Mutating a minibinder against an RlpA family protein

The target is a septal ring lytic transglycosylase RlpA family protein from Nitrobacteraceae, possibly just one domain of it.

Target sequence: MRLITSRICSWVFGGLLLSALSPHAFAGDVASYYGSESGTHTANGERFDPLGRTCAHRTYPFGTLLRVTYRGRTAVCRVNDRGPSHRLQPPRTLDVSLGIARSLDLVAAGVGPVTIEVVP

Starting minibinder: MYKYMKYALRMVKYFRKKGVSKKAAKALFEKFMTTEGFQSLPKEDKRDLRFAFHYFAGRIYKDLQ

The two are predicted to dock like this:
């Protein structure tokens, strides 16, 4: 290969990724959800209720109300947790409780693009 | 690549190759989450793996509902 490692990124953009692992996945906010498998308490010290109306965000203060919209469905969650991690690419930007995911009809897809608005 | 992205990709490709429906693959992943191996993972690793599974299930089954 006459190209160095930096040219691999150009080759990857140039065509090999036209298939199922599309680079067009998500721009902006992306949500997934978590349930009881994530433990018993959230980062702010509250007992986690998987069917509650709460969410995890990296930077919004605890207590912040977020209006989340997924495919025309809207729900409000209270930030009581931290995350998601930055370790995945593409990164997700919000995790919601199972209860919020059900309200959004997000459970079937498990992940998807959302809009996030802070509720004044 | 982050190891849970690789693992999730392998899992979803395996299910698709075996003719497992997207619905059945999700049910198998839920059962996997009850295993001691999964339950012993750190909290953030559990969340990452759930995300990665759904991300690849959506891409490989071509269904992002």
């Amino acid at each position: 290969m006459r190209l160095i490692t930096s040219r691999i990124c150009s080759w990857v953009f140039g065509g090999l990724l036209l298939s199922a692992l599309s680079p067009h996945a998500f721009a902006g906010d992306v949500a997934s959800y978590y349930g009881s498998e994530s433990g018993t308490h959230t980062a702010n010290g509250e007992r986690f209720d998987p069917l509650g109306r709460t969410c995890a965000h990296r930077t919004y203060p605890f207590g912040t109300l977020l209006r989340v919209t997924y495919r025309g469905r809207t729900a409000v969650c209270r930030v009581n947790d931290r995350g998601p991690s930055h370790r995945l690419q593409p990164p997700r930007t919000l995790d919601v409780s199972l209860g919020i995911a059900r309200s959004l009809d997000l459970v079937a897809a498990g992940v998807g693009p959302v809009t996030i608005e802070v509720v004044p | 690549m982050y190891k849970y992205m690789k693992y999730a990709l392998r899992m979803v490709k395996y299910f698709r190759k075996k003719g497992v429906s997207k619905k059945a693959a999700k049910a198998l992943f839920e059962k996997f989450m009850t295993t001691e191996g999964f339950q012993s993972l750190p909290k953030e690793d559990k969340r990452d793996l759930r995300f990665a599974f759904h991300y690849f299930a959506g891409r490989i089954y071509k269904d992002l509902q």

All structures and binding effects here are computed predictions, and experiments might show something different.

The first trial is H54R. In the binder's fourth helix, His54 rests against the target's Ala109 and Gly110. Could this mutation strengthen binding? No, predicted binding falls sharply, and the starting design remains the running best. The variant has no reliable placement on the target. A long, charged arginine probably suits this small, nonpolar patch less well than a compact ring.

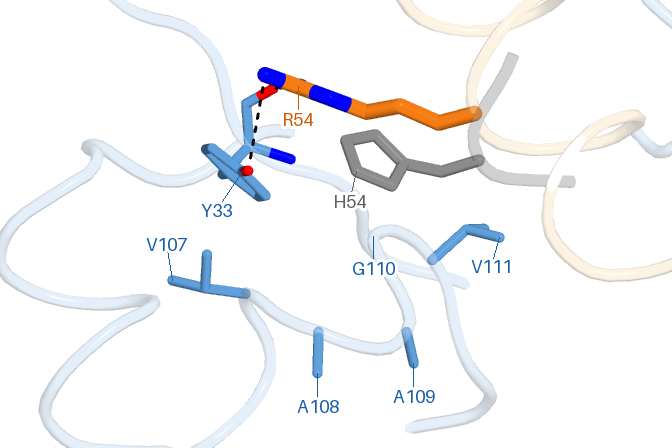
H54R near target Ala109, Gly110 and Val111, with the old side chain gray, the new one orange and target residues blue. Throughout, dashed lines are the polar contacts of just the one model drawn; the description keeps to bonds found in a majority of the models.

On the same helix, Phe51 nestles among the target's Ser32, Leu88, Arg92 and Val111. Does the binder attach better after F51L? No, it is predicted to attach far less well, and the mutation is dropped. No convincing complex emerges. Leucine is also hydrophobic, so this site seems to need the size and flat face of the ring.

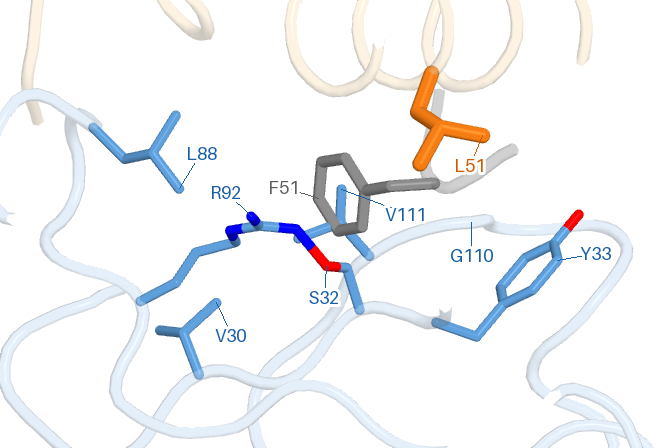
F51L among target Ser32, Leu88, Arg92 and Val111.

M5Y/F51Q/Q65D replaces the same ring, along with Met5, which touches target Leu88 from the first helix, and the terminal Gln65, which has no lasting contact. Is this a weaker binder? Yes, a much weaker one in the prediction, and it is set aside. Its position on the target is uncertain. Losing Phe51 is a plausible cause, given F51L, though the mutations are not tested separately.

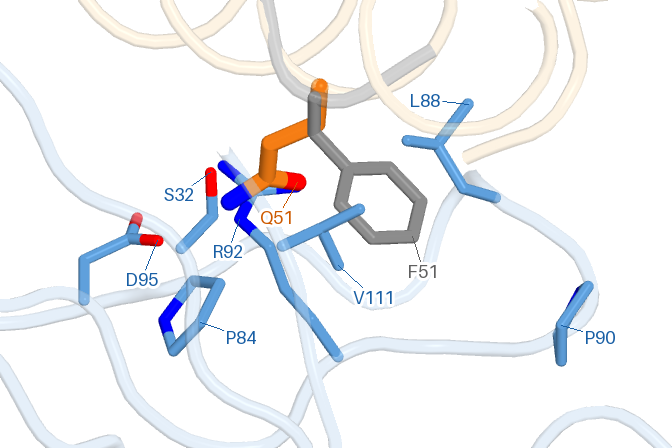
F51Q overlaid on the earlier design's pose, near target Ser32, Leu88, Arg92 and Val111.

F51H/Y55M/L64M alters Phe51, the nearby Tyr55, which lies against target Phe26 and Pro90, and Leu64 in the unengaged tail. Does it weaken the interaction? Yes, the modelled interaction weakens greatly, so the running best stands. The binder finds no dependable position. Histidine is smaller and more polar than phenylalanine, and methionine has no ring, so either substitution could spoil the packing.

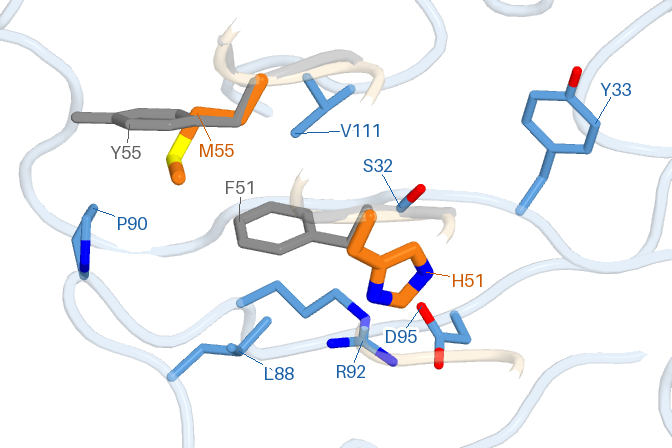
F51H/Y55M overlaid on the earlier design's pose, near target Leu88, Pro90, Arg92 and Val111.

Could M5I, which changes only the methionine touching target Leu88, boost binding? No, predicted binding stays about level, and Met5 is kept. Isoleucine meets Leu88 too, suggesting that either hydrophobic side chain can supply this contact.

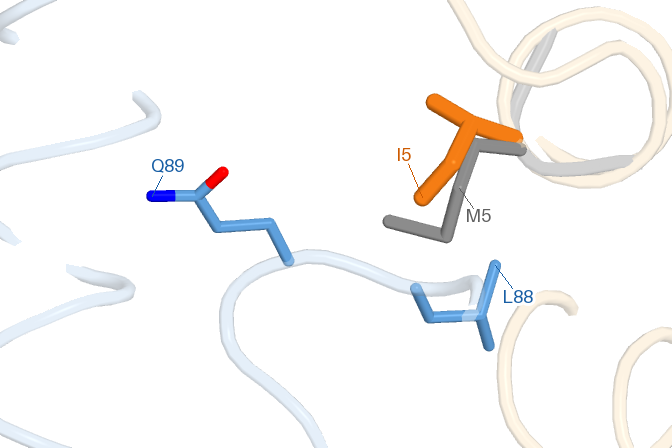
M5I beside target Leu88 and Gln89.

In the fourth helix, Lys43 lies against target Ser38 and hydrogen bonds to the backbone of target His41. Binder Arg59 only grazes the target's Ala20, Ser22 and Phe26, and Gln65 is free. Does the binder attach better with K43N/R59M/Q65F? No, it is expected to attach less well, and the set is discarded. The modelled arrangement is unreliable. Asparagine may be too short to reach His41, but the other mutations could contribute.

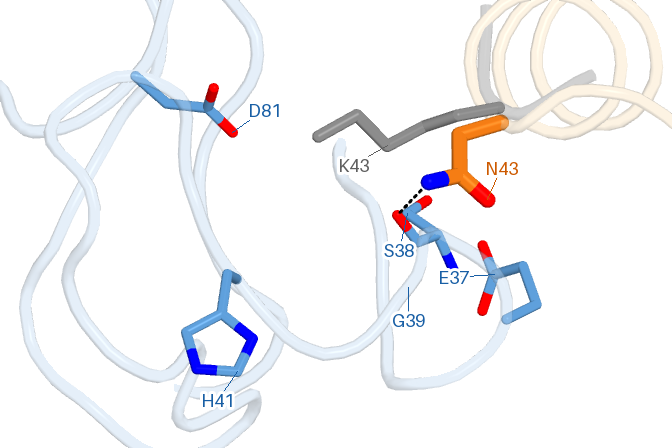
K43N near target Ser38, His41 and Asp81.

Next along the helix, Glu44 hydrogen bonds through its own backbone to target Arg87. Does E44Y make a weaker binder? Not weaker, just about equivalent in the prediction, so the running best is unchanged. Tyrosine only brushes the target's Asp81, Arg82, Gly83 and Arg87, and the hydrogen bond is no longer seen. This position appears tolerant.

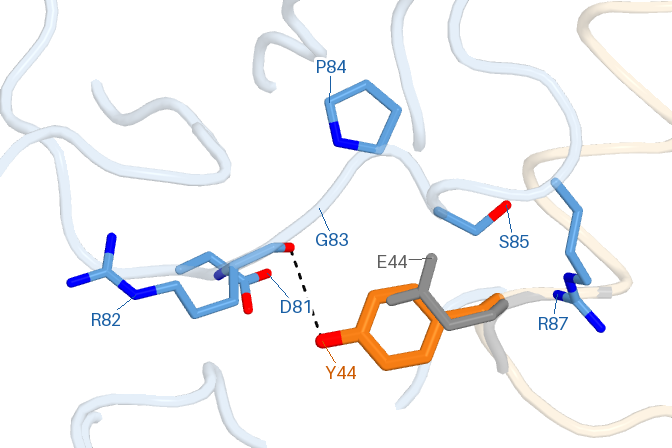
E44Y beside target Asp81, Arg82, Gly83 and Arg87.

R47T/R50F/Q65W changes the free terminus and two arginines in the fourth helix. Arg47 lies on target Tyr34, forms a salt bridge with Asp81, and hydrogen bonds to Ser38 and the Arg82 backbone. Arg50 leans on and hydrogen bonds to target Tyr33 while pairing with Glu37. Does the interaction weaken? Yes, severely according to the prediction, and the set is dropped. No trustworthy complex is found. Neither threonine nor phenylalanine can replace a salt bridge, a likely explanation, although no single mutation is isolated.

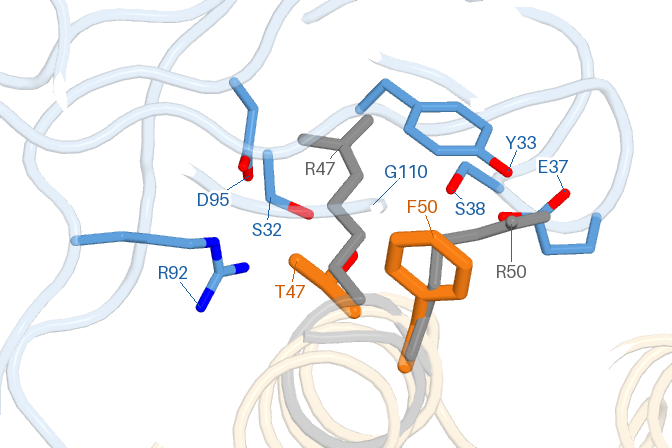
R47T/R50F overlaid on the earlier design's pose, near target Tyr33, Glu37 and Ser38.

F51Y adds a hydroxyl to the ring held among target Ser32, Leu88, Arg92 and Val111. Could it boost binding? Yes, predicted binding improves, and this becomes the running best. Tyr51 keeps those neighbors and adds a hydrogen bond to the backbone of target Pro90. Elsewhere, binder Tyr2 lets go of target Arg87 and Leu88, while Met1 settles against Arg87. The gain probably comes from adding a polar anchor while preserving the large ring that leucine, glutamine and histidine lack.

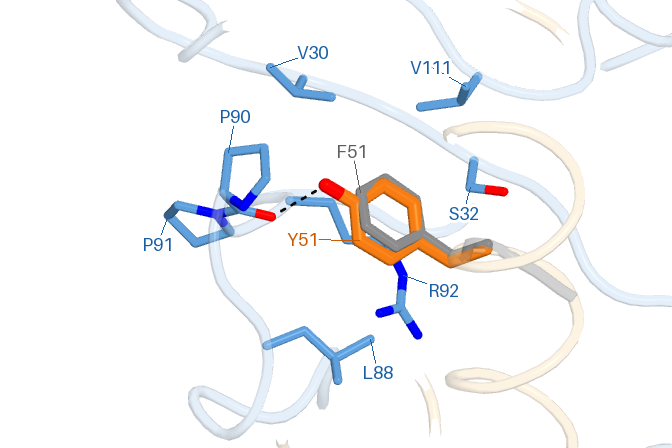
F51Y among target Ser32, Leu88, Pro90, Arg92 and Val111.

In this design, Tyr2 in the opening loop just skims target Arg87, Glu44 retains its backbone bond to Arg87, and Ala52 in the fourth helix makes no steady contact. Does the binder attach better after Y2N/E44Q/A52L? Yes, it is predicted to attach better, and all three mutations are carried forward. Asn2 and Leu52 now touch target Leu88, which binder Met5 releases, and Gln44 bonds to the target's Arg82 backbone instead of Arg87. Covering Leu88 and gaining that bond may both help, but the credit cannot be divided.

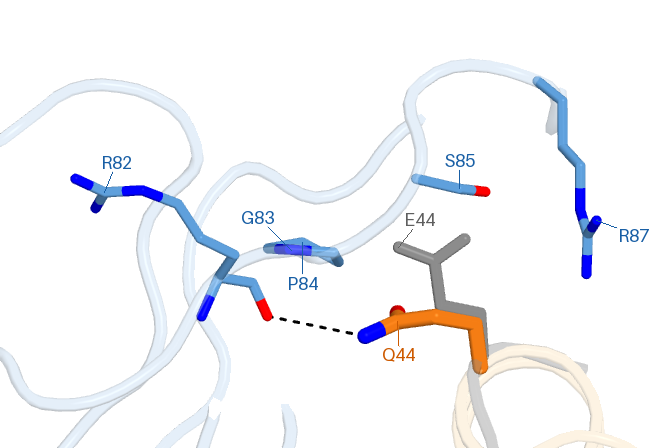
E44Q near target Arg82, Ser85 and Arg87.

F38M/L52S/R59K changes Phe38, which rests on target Glu37 from the third helix, Leu52, which covers target Leu88, and Arg59, now without a stable partner. Is the result a weaker binder? Yes, it is modelled as weaker and is not kept. Met38 and binder Met33 both lose touch with Glu37, Ser52 scarcely reaches Leu88, and Lys59 stays free. Binder Met5, Lys46 and His54 pick up contacts with target Leu88, Glu37 and Val111, respectively, but these apparently fail to offset the lost hydrophobic packing.

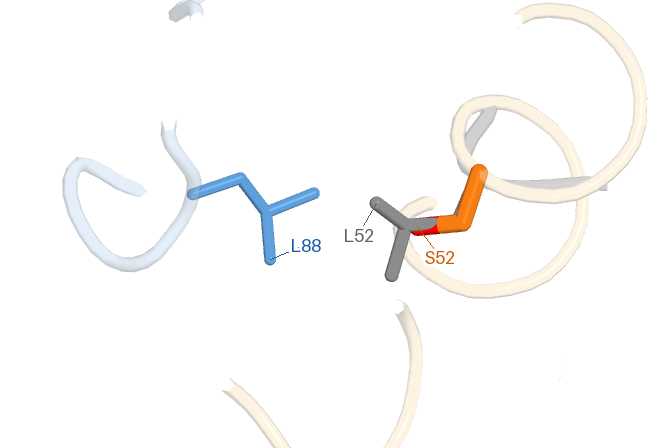
L52S beside target Leu88.

Does K43Y, replacing the lysine that meets target Ser38 and the His41 backbone, weaken the interaction? Yes, the computed interaction is weaker, so Lys43 stays. Tyrosine touches target Ser38 and Gly39 and bonds to Asp81, but gives up His41. Binder Gln44 and Arg47 lose their hydrogen bonds to target Arg82 and Ser38, and Arg47 sits near the like charge of target Arg92. The ring seems to disturb this polar network, outweighing new contacts from binder Met5 and Lys26.

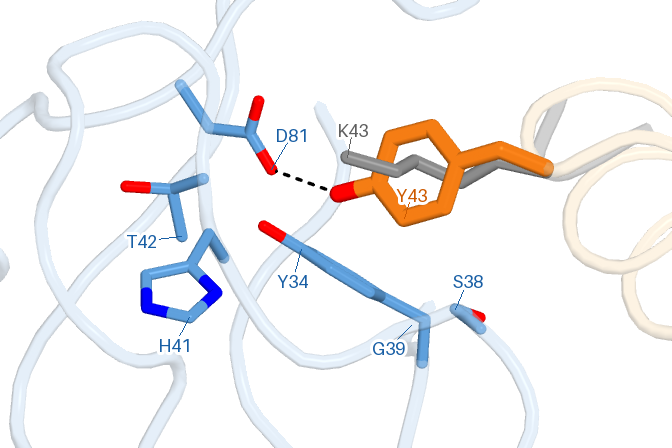
K43Y near target Ser38, Gly39, His41 and Asp81.

Ile60, late in the fourth helix, has no regular contact with the target. Could I60V strengthen binding? No, binding is expected to stay about level, and the running best holds. Valine makes no contact either, so the missing carbon probably matters little to the interface.

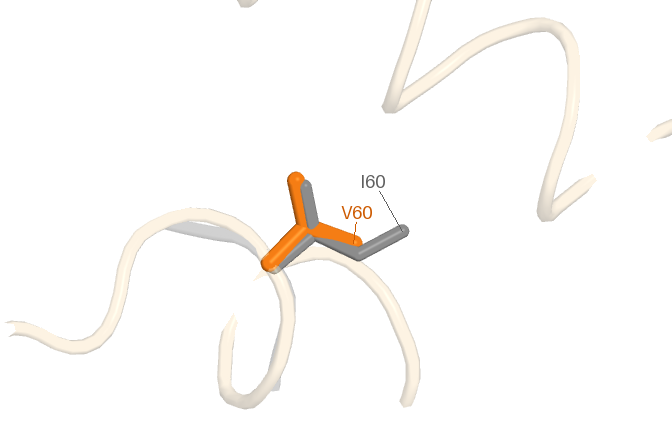
I60V, with no target residue close enough to be drawn.

M5D/K43E/D48E alters Met5, now only grazing target Leu88 and Gln89, the lysine bonded to target His41, and Asp48. This fourth-helix aspartate forms salt bridges with target Arg87 and Arg92, hydrogen bonds to Ser85 and touches Leu88. Does the binder attach better? No, it is predicted to attach much less well, and the set is rejected. Its placement becomes doubtful. Burying charge near Leu88, reversing the charge at position 43 or lengthening Asp48 could each be responsible.

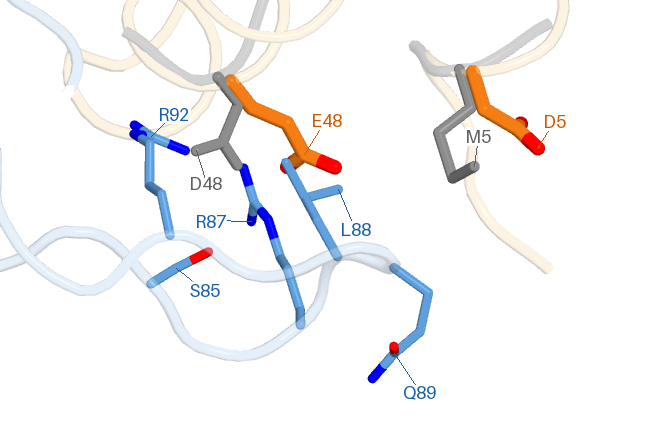
D48E/M5D overlaid on the earlier design's pose, near target Ser85, Arg87, Leu88 and Arg92.

Lys22, in the binder's second helix, has no persistent target contact. Does K22Y make a weaker binder? Not weaker but stronger in the prediction, and it becomes the running best. Tyr22 only brushes target Ala108 and Ala109. Meanwhile, binder Met5 meets target Gln89, Lys46 lies against Glu37, and the Gln44 backbone bonds to Arg87. A subtle shift of the binder may help, since the tyrosine's own light contact hardly explains the gain.

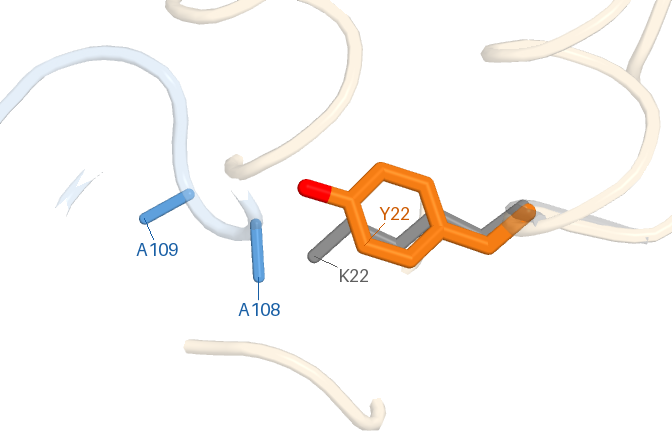
K22Y near target Ala108 and Ala109, with the old binder overlaid on the new pose.

K17R/Y51Q/Y55W changes Lys17, unengaged in the first helix, Tyr51, with its packing and its bond to target Pro90, and Tyr55, which rests on target Phe26 and Pro90. Does it weaken the interaction? Yes, the predicted interaction weakens greatly, and the set is dropped. No credible binding arrangement remains. This fits the other losses of the large ring at position 51, although the bulkier Trp55 may also interfere.

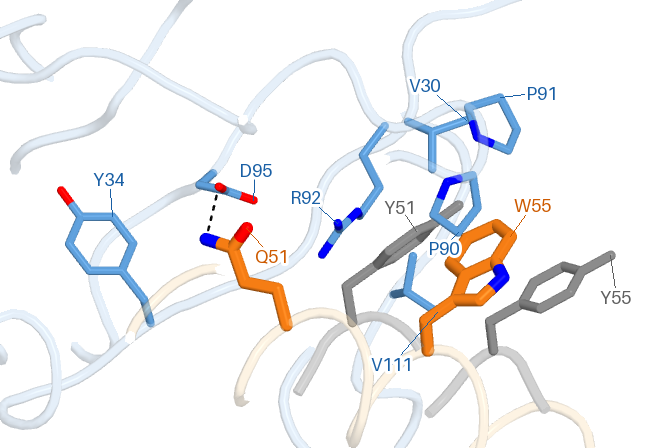
Y51Q/Y55W near target Pro90, Pro91, Arg92 and Val111.

The best design overall carries Y2N/K22Y/E44Q/F51Y/A52L. It is predicted to bind far better than the starting design, with a confidently modelled interface.

Final sequence: MNKYMKYALRMVKYFRKKGVSYKAAKALFEKFMTTEGFQSLPKQDKRDLRYLFHYFAGRIYKDLQ

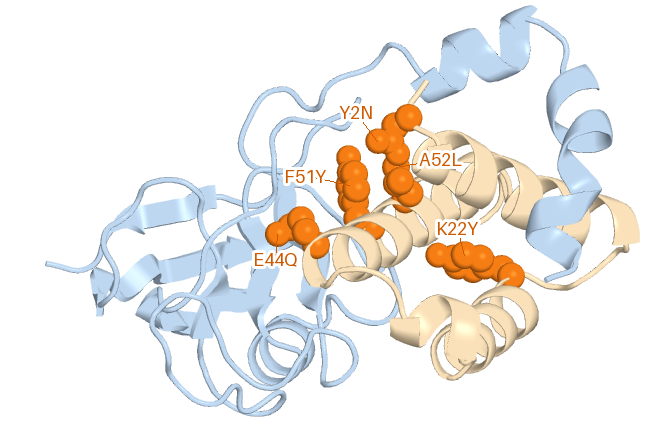
The final complex, with the target pale blue, the binder pale orange and side chains that differ from the start shown as orange spheres.

The predictions favor an interface carried by the binder's fourth helix. Position 51 wants a large aromatic ring against target Ser32, Leu88, Arg92 and Val111, preferably tyrosine, which also bonds to the Pro90 backbone. His54 suits target Ala109 and Gly110, and Lys43 suits Ser38 and His41. Single mutations support these choices, and they favor tyrosine at position 22 for less clear reasons.

Contacts and combined mutations also argue for keeping Arg47 and Arg50 opposite target Asp81 and Glu37, and Asp48 opposite target Arg87 and Arg92. They likewise support Leu52 on target Leu88, Tyr55 on Phe26 and Pro90, and Phe38 on Glu37. Binder positions 5, 44 and 60 tolerate some change. The models disfavor shrinking the ring at 51, placing arginine at 54 or tyrosine at 43, and, less certainly, disturbing the salt bridges or making the residues around target Leu88 small and polar.